# Fitting a nanobody to a helix of a flavin-dependent oxidoreductase

A methionine sits near the end of a target helix, one turn from an aspartate and close to a pair of tryptophans. This site belongs to an LLM class flavin-dependent oxidoreductase from Mycobacteriales, and the sequence may be just one domain of it. The binder is a nanobody (VHH).

The target sequence: MAKTSTGLRFPAKVGVWWNSEPWPIREAQAIAKDIEAMGFGSLFMPEGGGKDALIESAAFLAATDRLVVGTGIANIHFRIPLPAETGARTLAALYLGRFVLGLGVSHAPTWSRCSKVRTASR

The starting nanobody: QVQLQESGGGLVQPGGSLRLSCAASGSTLSGRILGWYRQVPGKERELVATITTAGLPLFADSARGRFTISRGNAKNTVYLQMNNLKPEDTAVYYCWSLRRSGRGRGTWGQGTQVTVSS

Predicted starting complex, target first:
Amino acid sequence: MAKTSTGLRFPAKVGVWWNSEPWPIREAQAIAKDIEAMGFGSLFMPEGGGKDALIESAAFLAATDRLVVGTGIANIHFRIPLPAETGARTLAALYLGRFVLGLGVSHAPTWSRCSKVRTASR
Amino acid sequence: QVQLQESGGGLVQPGGSLRLSCAASGSTLSGRILGWYRQVPGKERELVATITTAGLPLFADSARGRFTISRGNAKNTVYLQMNNLKPEDTAVYYCWSLRRSGRGRGTWGQGTQVTVSS
């Protein structure tokens, strides 16, 4: 889901969607740093059960300075509501303006995104 | 300091393929983010494809599914394989390299012309 660029550098509103599941977490952090260095504004990842999406988001946020990190999407079946809410609030408080929680169910064609999951302002 | 030299451009018919190479000298490409941009006269350069230091490729929507990017670290080279070329792909293609630790905006090659026309 990487969007086209608009010039010599990537505008901050251009984001990357990347399935990070196969990557060891420390390599994934290095990739998040590279994504930020290229000038992308955001990084979104799916959740397939191999890594916890909130913990991985925290790892990406800790490894970067400006990158907006979010779930696209966190599977609502992997957490009951309270841990999902408190985890998201904790990340939002720690990384003000840099975390986006996208929630949904996968599996059926009726899977839907949370509003503005990277509106892909591109 | 790295110096980048592109090759492999040329004239090709719609639907054809072309492989661009970018050889580096003066420094190794290991540990660098690498990529390809293109520019049509009168427009800004746009990303085509990039590959992270760990080997993750990223593509602009216009290239995804048709192009692949790879690094040949042993040959100090980055490649762009372009398939199913369209007239809209006509542009000057630039190789680009960035060290994550620098404040710079990276290093550009001189460019190679790709023309897709019958």

Numbering is sequential along each chain, with no antibody scheme applied. All structures and outcomes here come from computer prediction, not from measurement.

At the start, the binder's Ile33 in CDR1 touches the target's Asp34 and Met38. CDR2 spreads across the site, with Thr53 hydrogen bonded to Asp34. In CDR3, Trp96 meets Met38, Leu98 meets Ala37, and Arg100 forms a salt bridge with Asp34 while lying near the like-charged Lys33. Each variant adds one mutation to the incumbent, the best design so far.

## 1. L56W

The binder's Leu56, in CDR2, rests against the target's Trp18, Trp23 and Ile31. Can you tell whether L56W improves predicted affinity?

No, predicted affinity drops. The tryptophan keeps Trp23 and Ile31 and hydrogen bonds to Glu27, but loses Trp18. The nanobody also shifts, taking its Ala54 off Ile31. The new bond apparently cannot repay the disturbed packing.

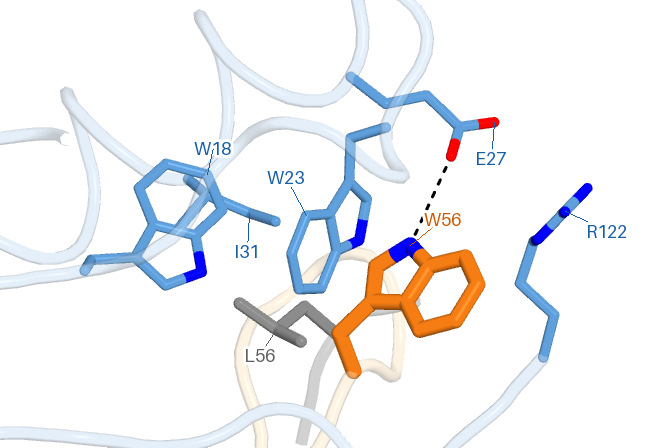
L56W beside the target's Trp18, Trp23, Glu27 and Ile31, with the old side chain gray, the new one orange and target residues blue. Each close-up shows one of several predicted models, with close polar atoms joined by dashes; some don't hold up in repeat predictions, and the text doesn't count them.

## 2. T52Y

Thr52, in CDR2, lies against the target's Asp34. Should T52Y go into an affinity-maturation round?

No, it seems to undermine predicted binding severely. The variant has no reliable placement on the target. Perhaps a large ring cannot fit beside the hydrogen bonds that neighboring Thr53 makes to Asp34.

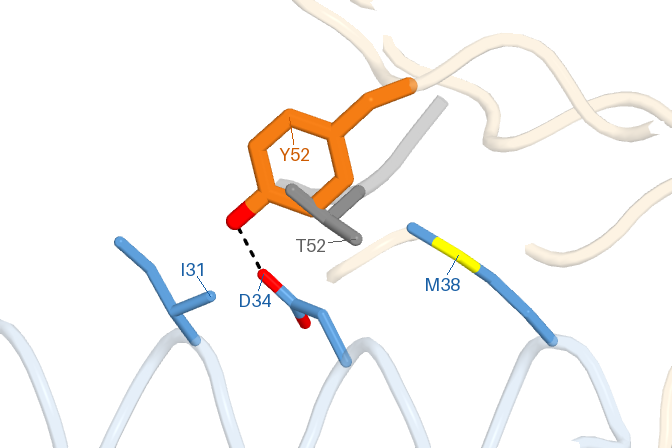
T52Y with the target's Ile31, Asp34 and Met38.

## 3. T50R

The binder's Thr50, also in CDR2, touches the target's Met38. What happens to predicted affinity when T50R is introduced?

It falls, and the modelled complex becomes uncertain. A long, charged side chain is probably a poor partner for the nonpolar methionine.

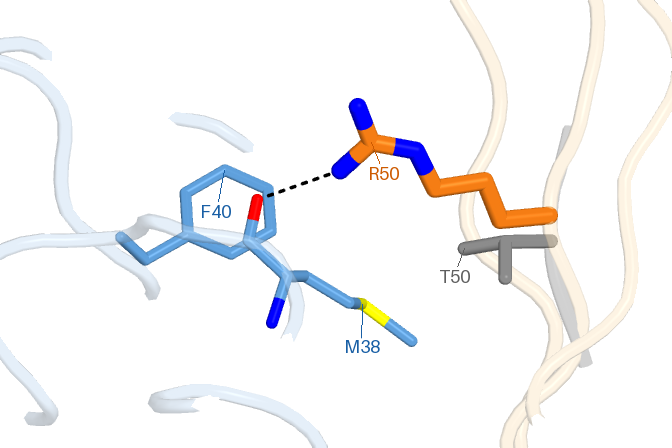
T50R with the target's Met38 and Phe40.

## 4. L56R

Suppose L56R replaces the leucine that touches the target's Trp18, Trp23 and Ile31. What happens to predicted binding?

It decreases sharply, with no trustworthy bound arrangement. Arginine can stack on tryptophan, but here the cost of burying its charge may outweigh that.

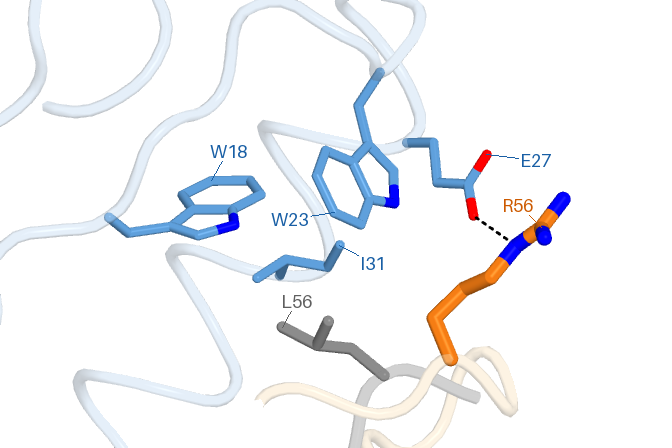
L56R with the target's Trp18, Trp23, Glu27 and Ile31.

## 5. A54D

Ala54, in CDR2, touches the target's Ile31. Which better describes the modelled A54D variant: a stronger binder than the incumbent, or a weaker one?

A weaker one, by prediction. The aspartate still touches Ile31 but gains no partner. The target's Glu27 is nearby, so repulsion between negative charges is a plausible cause.

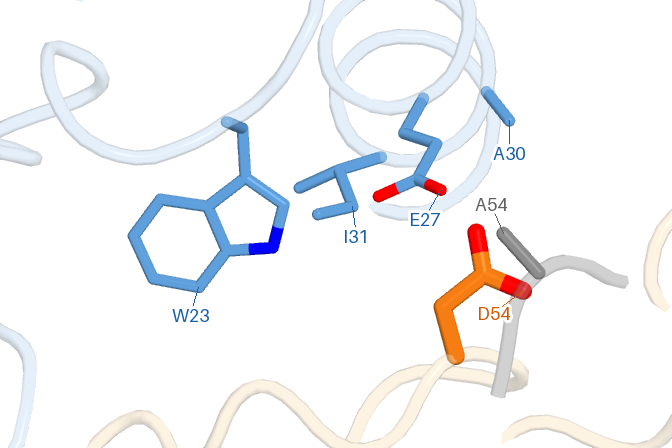
A54D with the target's Trp23, Glu27, Ala30 and Ile31.

## 6. T50A

T50A trims the threonine that touches the target's Met38. Is the predicted binding weaker or stronger?

Stronger, and this variant becomes the incumbent. Alanine keeps the Met38 contact while the nanobody settles differently, with its Leu58, originally against the target's Val16, now on Met38. Together with T50R, this suggests that a small, nonpolar residue leaves the methionine room to nestle in.

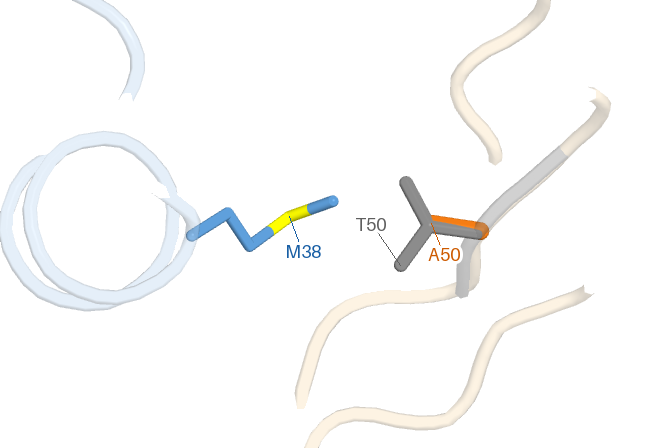
T50A beside the target's Met38, with the old binder laid onto the new pose.

## 7. L58Q

In the incumbent, Leu58 of CDR2 touches the target's Met38. Would you say that L58Q improves predicted affinity?

No, predicted affinity drops steeply, and the nanobody cannot be placed with confidence. Glutamine is close to leucine in size, so its polar amide is the likelier problem on this greasy surface.

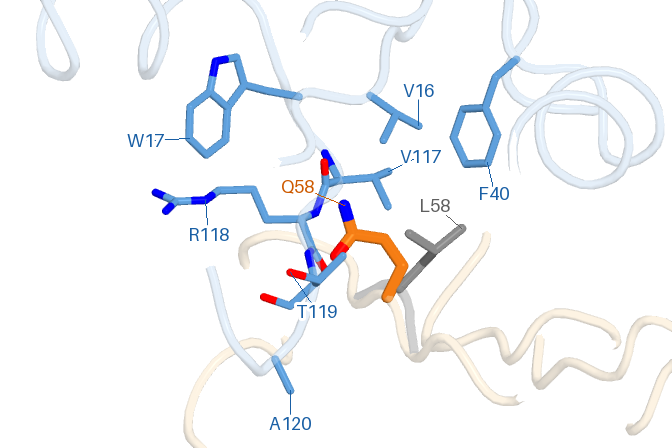
L58Q laid onto the earlier design's pose, near the target's Val16, Trp17, Phe40 and Val117.

## 8. P57D

Pro57, in CDR2, only grazes the target's Arg118, Thr119 and Ala120. Does P57D belong in a maturation round?

It is optional, since predicted binding seems about the same, and the incumbent stays. The aspartate finds no lasting partner on the target, which suggests that this position contributes little.

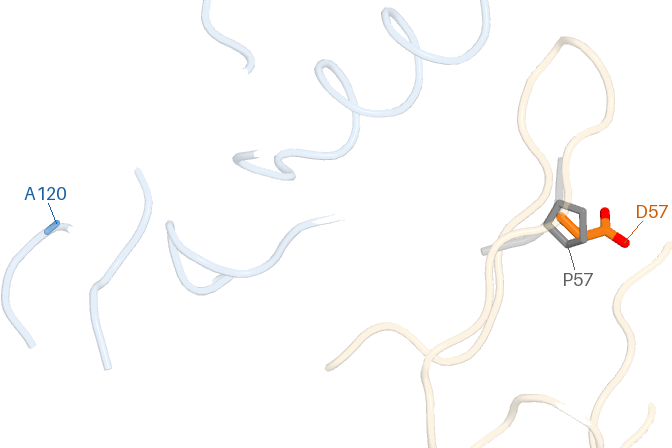
P57D near the target's Ala120.

## 9. A54R

The binder's Ala54 still touches the target's Ile31. What does A54R do to computed affinity?

Computed affinity rises, and the new incumbent carries both T50A and A54R. With some repositioning of the nanobody, the arginine lies along Glu27, Ala30 and Ile31 and forms a salt bridge with Glu27. Its stem offers packing and its tip a complementary charge, which would also explain why aspartate fared poorly.

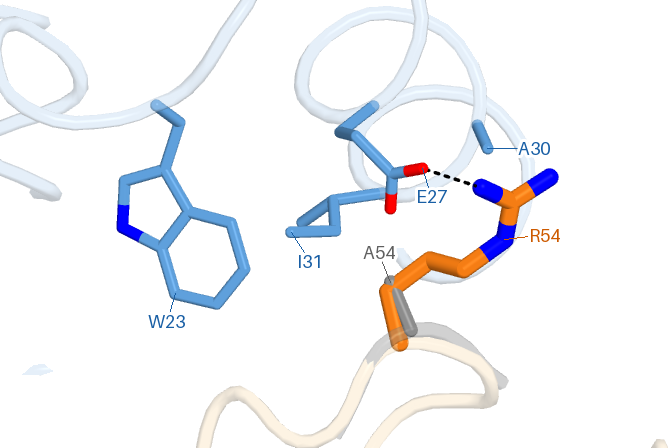
A54R with the target's Trp23, Glu27, Ala30 and Ile31.

## 10. L58K

Say L58K replaces the leucine resting on the target's Met38. What happens to modelled binding?

It decreases greatly, and no dependable complex emerges. Lysine has a hydrocarbon stem, but its charged tip probably resists burial here, much as glutamine's amide seemed to.

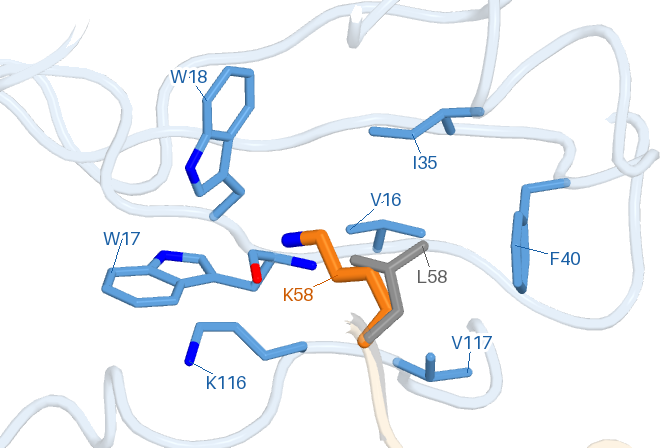
L58K laid onto the earlier design's pose, near the target's Val16, Trp18, Ile35 and Phe40.

## 11. R54Y

The binder's Arg54 lies along the target's Glu27, Ala30 and Ile31, making a salt bridge with Glu27. Is the R54Y variant predicted to bind more strongly than the incumbent, or more weakly?

More weakly, in the model. Tyrosine touches the same residues but cannot make the salt bridge. That points to charge, beyond simple coverage, as part of arginine's advantage.

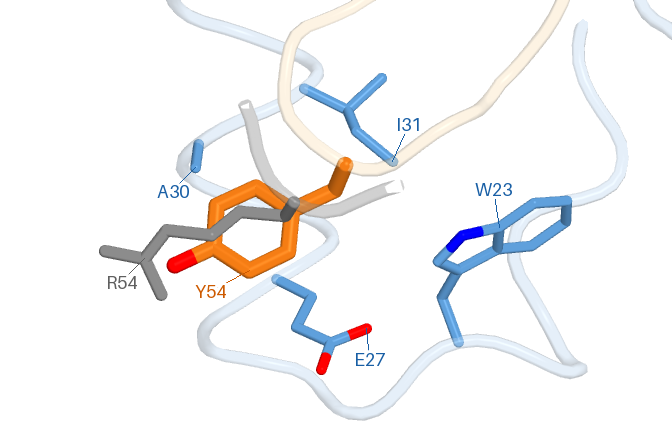
R54Y with the target's Trp23, Glu27, Ala30 and Ile31.

## 12. I33P

The binder's Ile33, in CDR1, touches the target's Asp34 and Met38. Weaker or stronger, by prediction: the binder with I33P?

Weaker. Proline keeps both contacts, but the nanobody moves. Its Leu58 trades Met38 for Phe40, and its Arg100 leaves the target's Lys33, shedding both packing and a like-charge encounter. Leu56 reaches the target's Thr119, and the binder's Phe59 pairs backbone to backbone with Arg118. Those gains may not offset a looser fit around Met38.

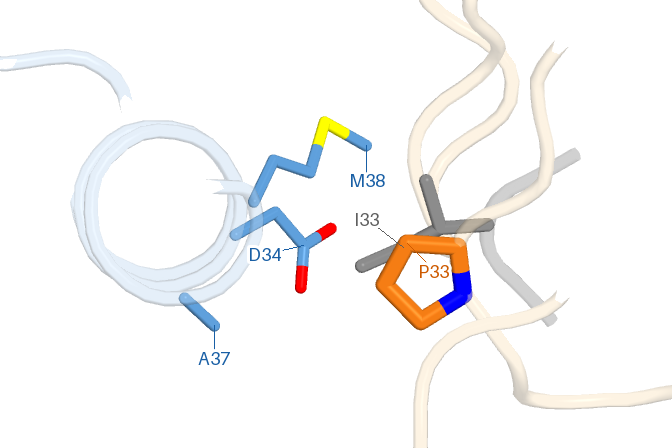
I33P with the target's Asp34, Ala37 and Met38.

## 13. L58D

Consider again the binder's Leu58, against the target's Met38. Can you tell whether L58D improves predicted affinity?

No, predicted affinity drops heavily. The aspartate forms a salt bridge with the target's Arg113, but it leaves Met38, as do the binder's Ala50 and Trp96 in the altered arrangement. A salt bridge seems a poor exchange for that nonpolar cluster.

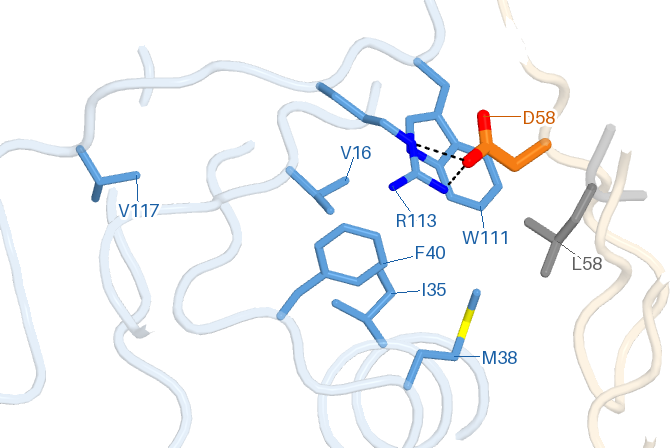
L58D with the target's Val16, Met38, Phe40 and Arg113.

## 14. L58F

L58F puts an aromatic ring in place of the leucine on the target's Met38. Should it go into a maturation round?

No, it seems to undermine predicted binding, though less than the polar replacements do. Phenylalanine reaches Val16, Ile35, Met38, Phe40 and Val117, yet the nanobody shifts and its Ala50 and Trp96 lose Met38. The chemistry appears suitable, but the bulk may pry the neighbors away.

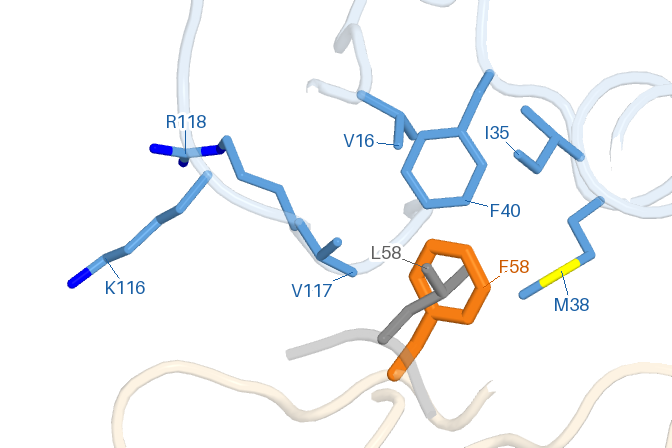
L58F with the target's Val16, Ile35, Met38, Phe40 and Val117.

## 15. I33N

What happens to predicted affinity when I33N replaces the isoleucine touching the target's Asp34 and Met38?

It falls. Asparagine retains both contacts, but the interface rearranges. The binder's Ala50 and Leu58 leave Met38, and Arg54 loses its packing against Glu27. Leu58 finds Val16 and Phe40 instead, and framework Arg45 reaches the target's Leu8. As with proline, the result suggests that isoleucine's shape helps keep the other contacts aligned.

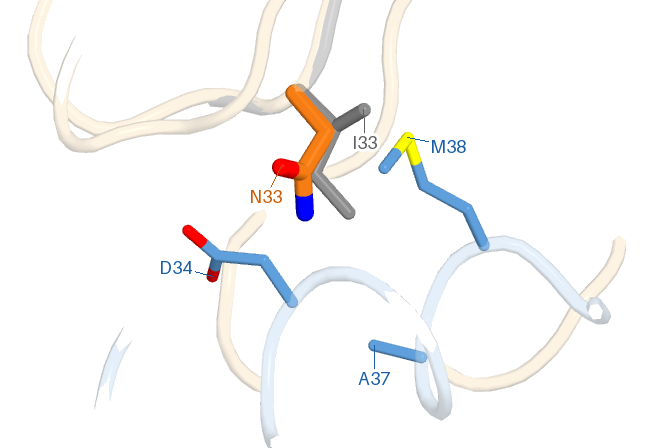
I33N with the target's Asp34, Ala37 and Met38, the old binder laid onto the new pose.

## 16. T52R

Suppose T52R puts a positive charge where threonine touches the target's Asp34. What happens to predicted binding?

It decreases sharply, leaving the bound position in doubt. The charges are complementary, but there is probably too little room, and Asp34 already pairs with the binder's Thr53 and Arg100.

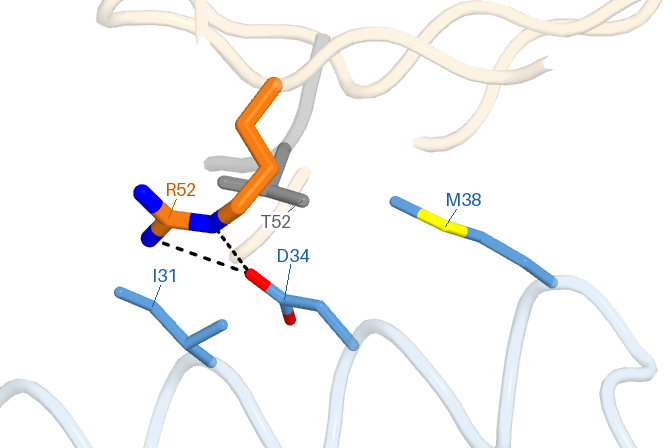
T52R with the target's Ile31, Asp34 and Met38.

## 17. G55I

Gly55, in CDR2, has no persistent contact with the target. Which better describes the modelled G55I variant: stronger than the incumbent, or weaker?

Weaker, by prediction. Isoleucine makes no lasting contact either, so the contacts do not explain the loss. Glycine may allow a backbone turn that a branched residue strains.

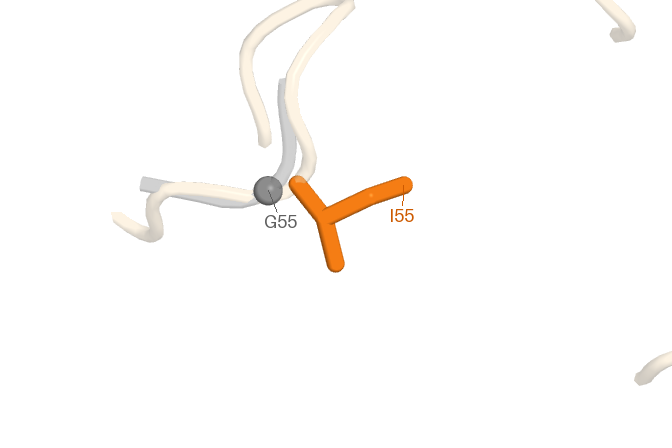
G55I, with no target residue close enough to be drawn.

## 18. T52K

T52K swaps the threonine against the target's Asp34 for a flexible, positive side chain. Is predicted binding weaker or stronger?

Much weaker, again without a credible placement. Tyrosine, arginine and lysine all fare badly here, so size is the most likely common cause.

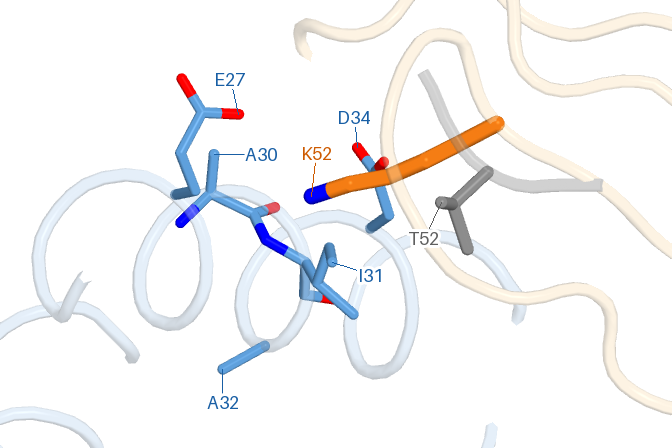
T52K laid onto the earlier design's pose, near the target's Ala30, Ile31 and Asp34.

## 19. L56F

The binder's Leu56 still rests on the target's Trp18, Trp23 and Ile31. Would you say that L56F improves predicted affinity?

No, predicted affinity drops steeply. Phenylalanine keeps the same partners, but the nanobody shifts, so that Arg54 loses its packing against Glu27 while Arg100 gains a hydrogen bond to the backbone of the target's Ala30. Leucine's shape may fit better than a flat ring, although the contacts do not explain so large a loss.

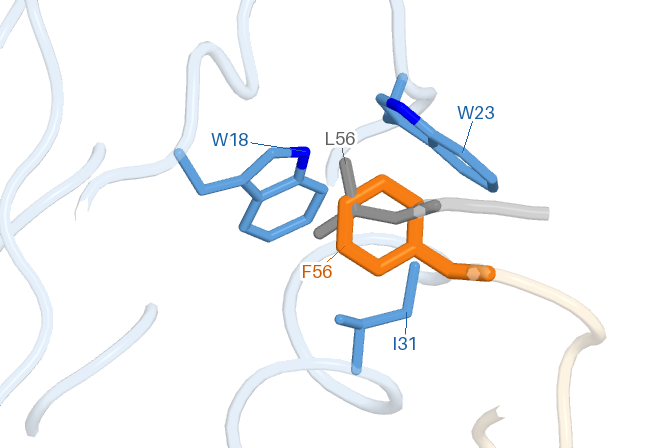
L56F with the target's Trp18, Trp23 and Ile31.

## What this target wants from a binder

The best design carries T50A and A54R. It is predicted to bind far better than the starting nanobody, and its modelled interface is moderately confident.

Its sequence: QVQLQESGGGLVQPGGSLRLSCAASGSTLSGRILGWYRQVPGKERELVAAITTRGLPLFADSARGRFTISRGNAKNTVYLQMNNLKPEDTAVYYCWSLRRSGRGRGTWGQGTQVTVSS

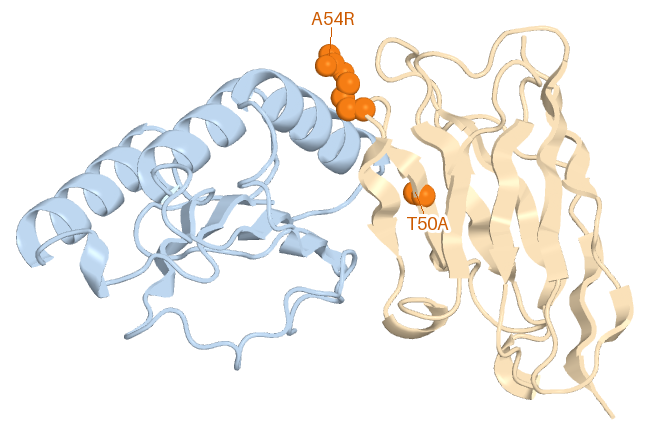
The whole final complex, with the target pale blue, the binder pale orange and the side chains that differ from the start as orange spheres.

The predictions favor a close, nonpolar fit around the target's Met38, supplied by the binder's Ile33, Ala50, Leu58 and Trp96, along with framework Leu47, which also touches Phe40. Position 50 does best with a small side chain, while isoleucine at 33 and leucine at 58 beat every alternative tried. Leucine is likewise favored at 56, against the target's Trp18, Trp23 and Ile31.

On the acidic part of the helix, the predictions favor arginine at 54, reaching Glu27, and a compact threonine at 52, beside Asp34. The binder's Thr53 and Arg100 also engage Asp34, and Leu98 covers Ala37, though none of these was varied. Glycine is preferred to isoleucine at 55, while 57 tolerates aspartate.

The changes the predictions disfavor are large residues at 50 and 52, an acid at 54, polar or charged residues at 58, and arginine or aromatic rings in place of the leucines where they were tried. A new salt bridge or a wider contact appears to help only when the existing packing survives.